# Minibinder mutations against an Elioraea winged helix-turn-helix regulator

The binder covers a mostly helical face of a winged helix-turn-helix transcriptional regulator from Elioraea, together with neighbouring loops and strands. All structures here are computer-generated, and their effects on binding are predicted rather than measured.

Target sequence: MDVSTLDAQAEAAAALLKSLANPVRLKILCALVEGERSVGALAERAGVRETVVSQHLMRLRAEGLVKNRRVATTVYYAITEGPALGVLEALHEAFCRPEQAPRR

Starting binder, 89 residues: GEEEEREKKESLFDFLENNEEILDILDEFRKGFQEALKRLSEIKEEDFESEEERKIYRIFKRSLIEFFGKGGNFIMDFFEYLMEQVAAQ

Computed backbone of the complex, before any changes:
């Protein structure tokens, strides 16, 4: 393994972590770990406007973390297969699973 | 190159994340379009005076929806276009 390959791997991992370092983006991704969702459903789940979700989804899609699928007049988003999914599942299990943090 | 384009896209992402007033403005456009679609759905074709008018109305309605993203989320289409414009600079 040469130094240039290690540097590229470190940059890719850092980019992933930078992409995850936003609370709204994490809420979106946690919801998507649970299944495909539309922009409207994500906005409702994350407690933000649809345009806020849309700009985060643009970033996530450009970074290869989510993909979309059109069904009739609705567009759904899902997490792409890959190494990021494992990280997101771990975050979801630790912080986002509903039965893990019941409240009164 | 590809790295320069990635840096330009990242700058756009940061700009939008840090400037909620811009997103508020876009949200007003989104809401206005949804209201316009609702009002269009309430227009009855039979209330037009002629078949020529009904034909034009059908073309108008279809064209409006297609122009703004096929009745979907035209904001997402705009963001994709904007990202491409920034990357091309």
């Amino acid at each position: 393994m040469d130094v240039s390959t290690l540097d590229a791997q470190a940059e890719a991992a850092a980019a992933l972590l930078k992409s995850l370092a936003n609370p709204v983006r994490l809420k979106i991704l946690c919801a998507l770990v649970e299944g495909e969702r539309s922009v409207g459903a994500l906005a409702e789940r994350a407690g933000v406007r649809e345009t806020v979700v849309s700009q985060h989804l643009m970033r996530l899609r450009a970074e290869g973390l989510v993909k979309n699928r059109r069904v009739a007049t609705t567009v759904y988003y899902a997490i792409t297969e890959g190494p990021a999914l494992g990280v997101l599942e771990a975050l979801h299990e630790a912080f986002c699973r509903p039965e893990q943090a019941p409240r009164r | 190159g590809e790295e320069e384009e990635r840096e330009k896209k990242e700058s756009l992402f940061d700009f939008l994340e840090n400037n909620e007033e811009i997103l508020d403005i876009l949200d007003e456009f989104r809401k206005g379009f949804q209201e316009a679609l609702k009002r269009l759905s309430e227009i009855k074709e039979e209330d037009f005076e002629s078949e020529e008018e009904r034909k034009i109305y059908r073309i108008f309605k279809r064209s409006l929806i297609e122009f703004f993203g096929k009745g979907g989320n035209f904001i997402m289409d705009f963001f994709e276009y904007l990202m491409e414009q920034v990357a091309a600079q």

Every mutation is in the binder. Each design is compared with the baseline, the best design up to that point.

## 1. E10→Q and S63→T

The computed reading of this pair is a gain in affinity. In helix 1, E10 forms a salt bridge with target K18, whereas neutral Q10 only grazes target R59 and E63. Position 63, in binder helix 4, makes no steady contact either way.

Binder L12 gains packing on target M58 and E20 a backbone hydrogen bond to target R49, while binder F13 loses target A62 and L23 its backbone hydrogen bond to target T51. These exchanges do not clearly explain the gain. Both mutations enter the baseline.

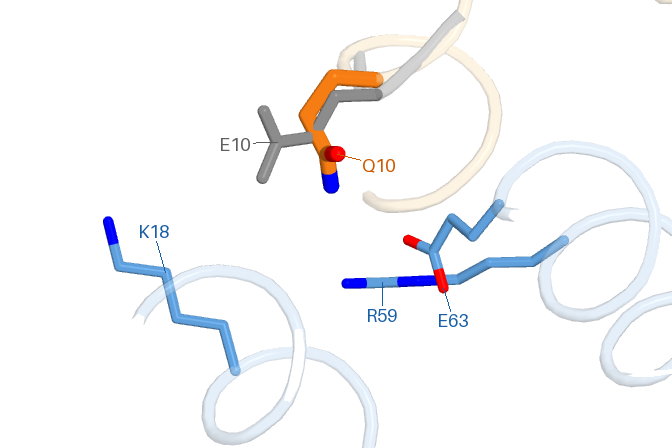
E10→Q near target K18, R59 and E63, with the old side chain gray, the new one orange and target residues blue. Throughout, dashed lines are the polar contacts of just the one model drawn; a bond that most other predictions lack is treated as absent in the text.

## 2. F13→W and R30→W

The predicted verdict is a large loss, with no reliable binding arrangement. In the baseline, F13 in helix 1 packs against target M58 and R59, and R30 in helix 2 forms a salt bridge with target E50. Tryptophan may crowd the first site and removes the charge at the second; either could be responsible.

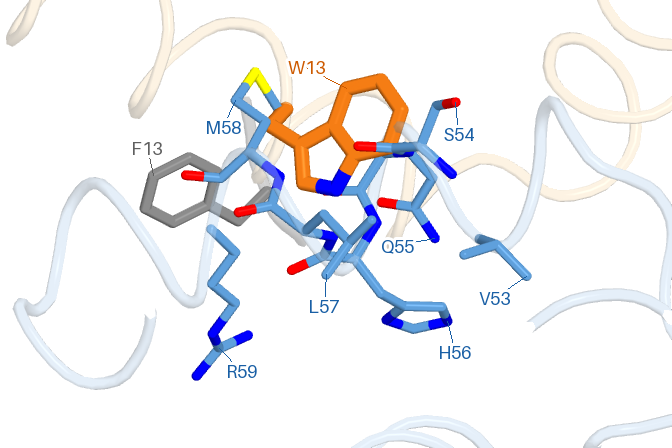
F13→W placed on the baseline pose, near target Q55, M58 and R59.

## 3. F74→D and M76→E

This variant is expected to bind far worse, and its placement is uncertain. Loop residue F74 has no steady target contact, while M76 in helix 5 rests against target S54, L57 and Y77. Both hydrophobic side chains become acids, and their effects cannot be separated here.

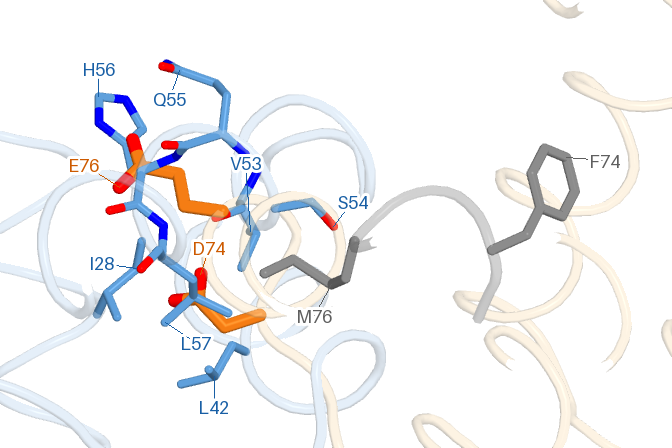
F74→D and M76→E placed on the baseline pose, near target V53, S54 and L57.

## 4. L26→E and G72→R

The models point to a large drop in affinity and settle on no dependable pose. L26 in helix 2 only brushes target T51, and loop residue G72 makes no steady contact. Charging the leucine site or replacing a flexible glycine might disturb the binder's own fold.

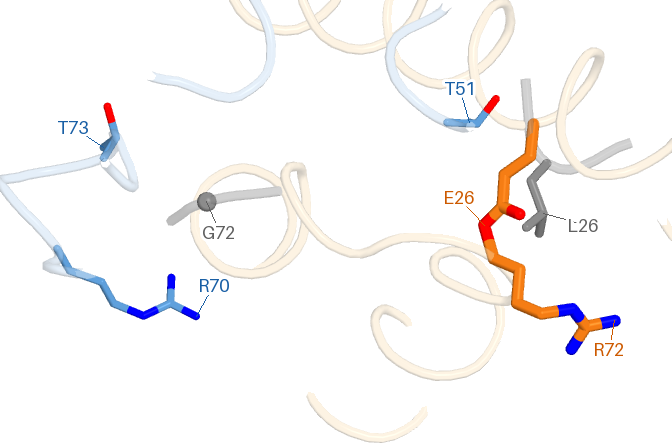
L26→E and G72→R placed on the baseline pose, near target T51, R70 and T73.

## 5. E52→A and M76→E

For this pair, the computed verdict is neutral. Position 52, in binder helix 4, stays off the interface. E76 exchanges methionine's packing for hydrogen bonds to target S54 and Y77, whose hydroxyls suit a carboxylate. The trade appears even, and the baseline stands.

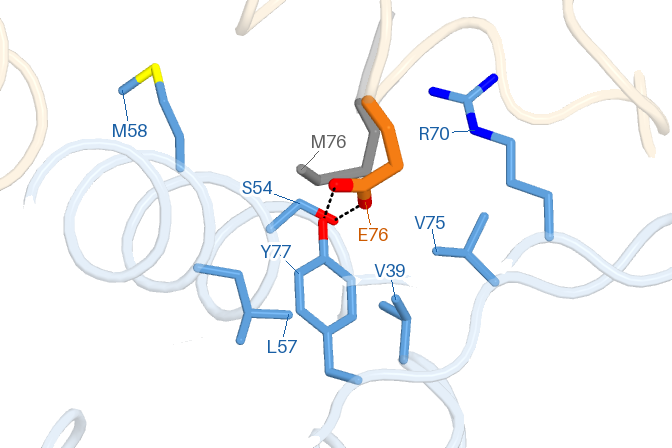
M76→E among target S54, L57 and Y77.

## 6. Y57→F and M76→E

This variant is predicted to bind about equally well. Position 57, in binder helix 4, has no steady contact, and E76 again hydrogen-bonds to target S54 and Y77. Binder F13 regains target A62, and binder L26 and F79 pack on target T51 as D27 stops doing so. Neither mutation is kept.

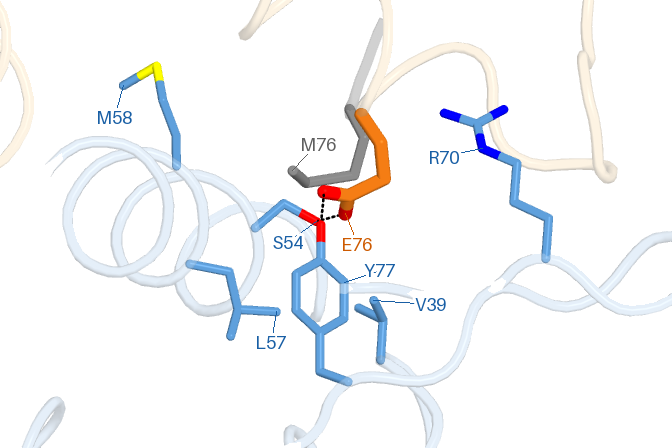
M76→E beside target V39, S54 and Y77.

## 7. G32→D and F74→D

The prediction here is a large gain in affinity. Neither loop position contacts the target steadily, before or after. Binder L26 and I75 now pack on target T51, while E20 loses its backbone hydrogen bond to target R49.

Added negative charge may suit this arginine-rich surface, or the altered loops may seat the helices better, but neither aspartate can be credited alone. Both join the baseline.

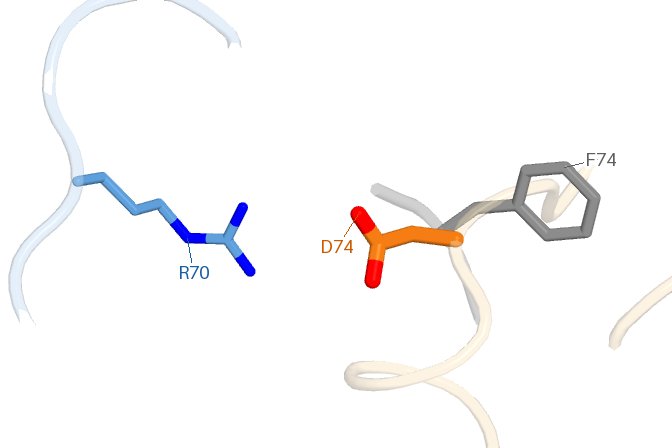
F74→D near target R70.

## 8. Q34→E and E80→D

The modelled verdict is no real change, so the baseline is retained. Position 34, in helix 3, makes no steady contact. In helix 5, D80 keeps the salt bridge that E80 makes with target R61, suggesting that charge matters more than length here.

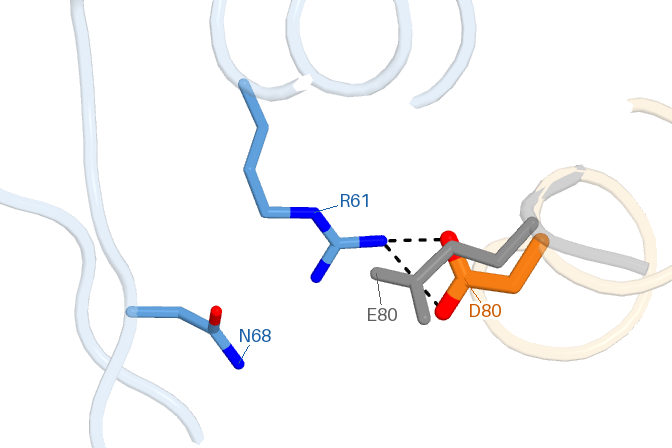
E80→D near target R61 and N68.

## 9. M76→E and Q89→N

This variant is computed to bind much worse, and it adopts a different pose. M76 packs on target S54, L57 and M58, whereas E76 now forms a salt bridge with target R59. Terminal residue 89 makes no steady contact in either form. The new charge pair apparently cannot replace the original fit, although the cause of the move is unclear.

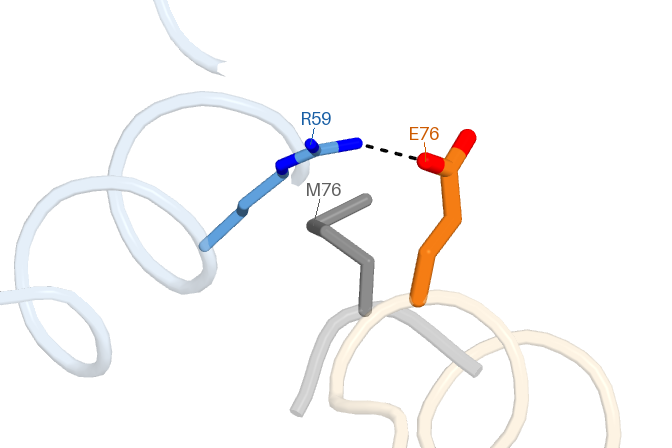
M76→E near target R59, with the baseline binder laid onto the variant's pose.

## 10. S11→A and E20→P

These mutations probably make no real difference to predicted affinity. Position 11, in helix 1, is off the interface, and proline at position 20, in helix 2, gives up only a glancing contact with target R49. The baseline is unchanged.

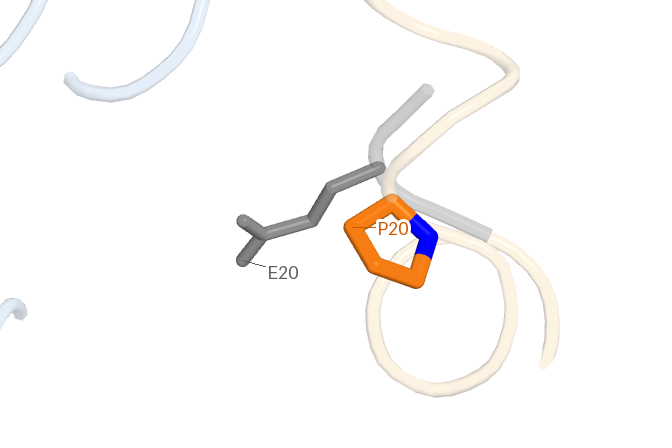
E20→P, with no target residue close enough to draw.

## 11. Q34→E, E49→K and M76→E

The computed verdict on these three is a gain. Binder positions 34, in helix 3, and 49, in a loop, make no steady contact. E76 leaves methionine's packing on target S54, L57 and M58 to lie against the strand residues Y77 and V75 and helical V39, with hydrogen bonds to target S54 and Y77.

Using both its hydrocarbon stem and its carboxylate plausibly helps. However, M76→E also occurs in neutral and much poorer designs, so any benefit seems to depend on the surrounding sequence. All three mutations enter the baseline.

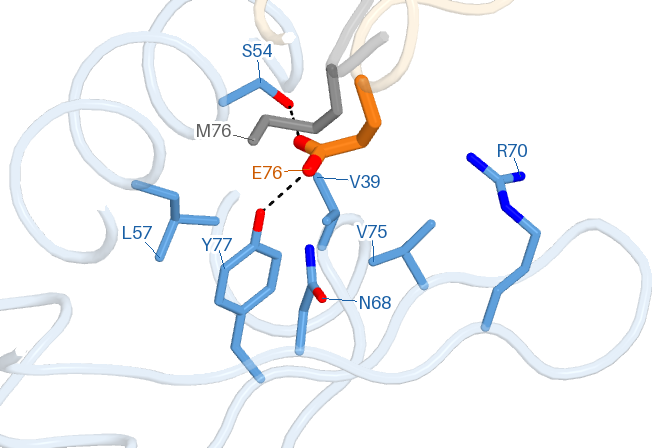
M76→E among target V39, S54, V75 and Y77.

## 12. E80→D and M83→Q

The models have this variant binding far worse, without a trustworthy pose. In baseline helix 5, E80 pairs with target R61 and M83 packs on target M58. Because D80 is tolerated in design 8, the likelier cause is polar glutamine replacing a hydrophobic contact.

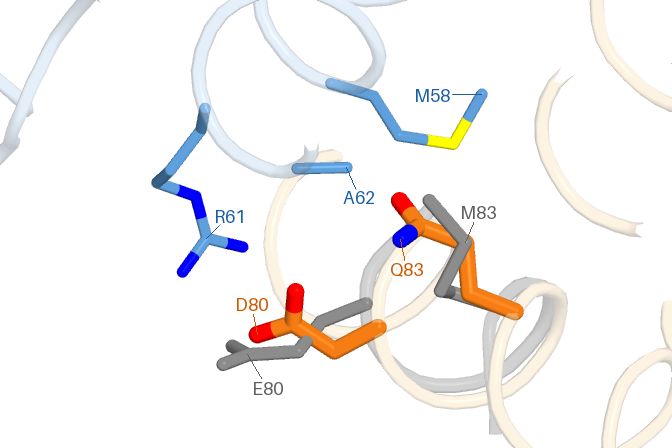
E80→D and M83→Q placed on the baseline pose, near target M58, R61 and A62.

## 13. E28→M and L37→I

The expected effect on affinity is negligible. These positions, in helices 2 and 3, make no steady target contact before or after mutation, and neither change is kept.

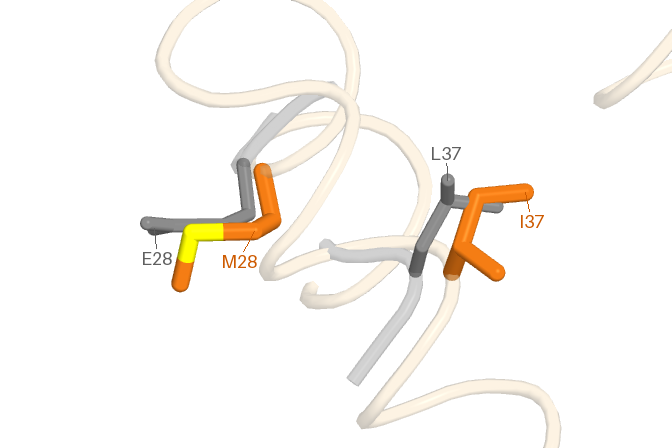
E28→M and L37→I, with no target residue close enough to draw.

## 14. E42→K and L64→V

The predicted verdict is neutral. The charge reversal in helix 3 and the smaller side chain in helix 4 both lie outside the interface, and the baseline stands.

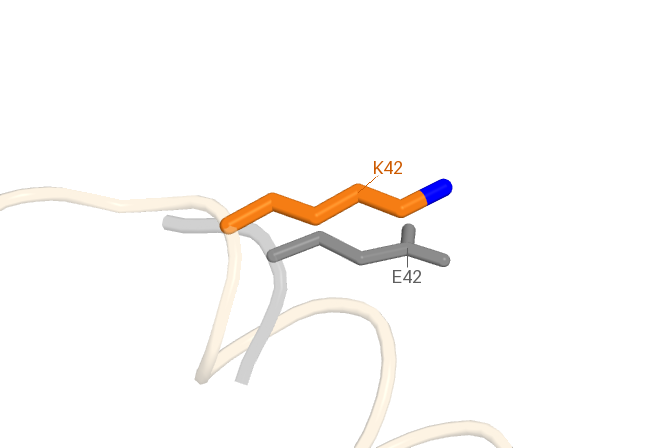
E42→K, with no target residue close enough to draw.

## 15. D27→A and F79→Y

This variant is predicted to bind far more weakly and cannot be reliably placed. In helix 2, D27 forms a salt bridge with target R49 and a hydrogen bond to target T51, neither of which an alanine side chain can make. In helix 5, F79 nestles among target T51, S54, Q55 and M58, where an added hydroxyl may not fit. Either change could explain the loss.

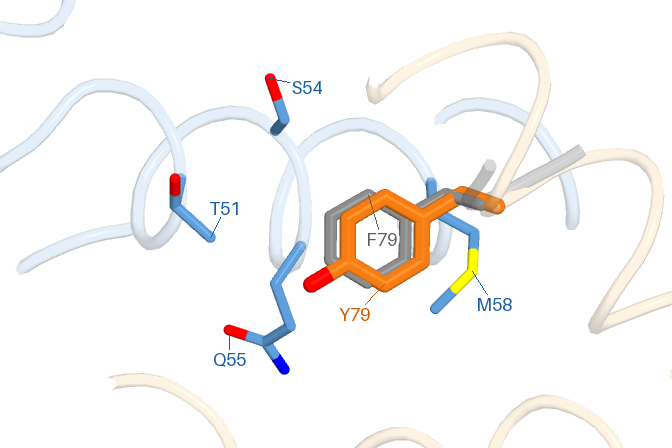
F79→Y placed on the baseline pose, among target T51, S54, Q55 and M58.

## 16. E20→D and E76→Q

The computed reading is a large loss in affinity. D20 lacks glutamate's light contacts with target R49 and H56, and Q76 retains none of E76's packing or hydrogen bonds. Binder L12 also loses target M58, and binder L23 and F79 lose target T51.

Since position 20 tolerates proline in design 10, suspicion falls on position 76, where an amide accepts hydrogen bonds less strongly than a carboxylate.

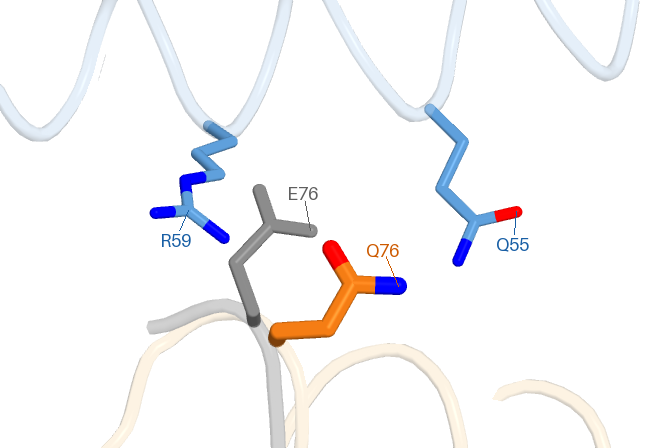
E76→Q with target Q55 and R59, the baseline binder laid onto the variant's pose.

## The resulting design and the target's preferences

Design 11 is the best overall, with a confidently modelled interface and far better predicted binding than the start. It carries E10→Q, G32→D, Q34→E, E49→K, S63→T, F74→D and M76→E.

Final binder: GEEEEREKKQSLFDFLENNEEILDILDEFRKDFEEALKRLSEIKEEDFKSEEERKIYRIFKRTLIEFFGKGGNDIEDFFEYLMEQVAAQ

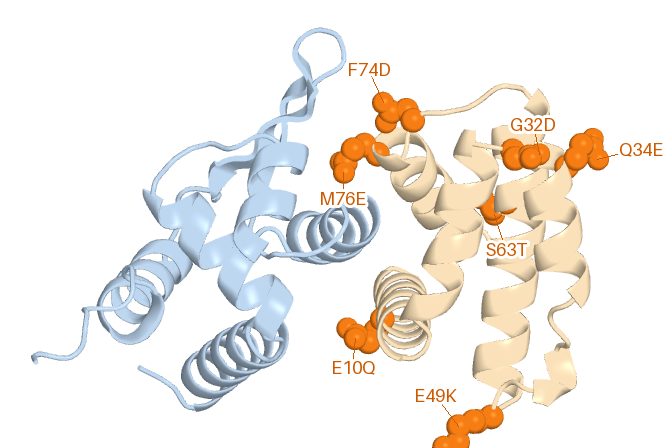
The final complex, with the target pale blue, the binder pale orange and side chains that differ from the start as orange spheres.

The predictions favor a hydrophobic centre contributed by binder helices 1, 2 and 5. Binder L12, F13, F79 and M83 cover target M58, L16 meets target Q55, and binder L23, L26, I75 and F79 surround target T51.

Around this centre they favor acids facing arginines. Binder E17 pairs with target R25 and R59, D24 and D27 with target R49, D74 and D77 with target R70, and either acid at position 80 with target R61. In the final sequence context, glutamate at binder position 76 suits the hydroxyls of target S54 and Y77.

The models argue against enlarging F13 or F79, making L26 or M83 polar, and removing the charge of D27, R30 or E76, although each warning comes from a double mutation. Changes away from the interface are often tolerated, but lack of contact does not guarantee that a position is unimportant.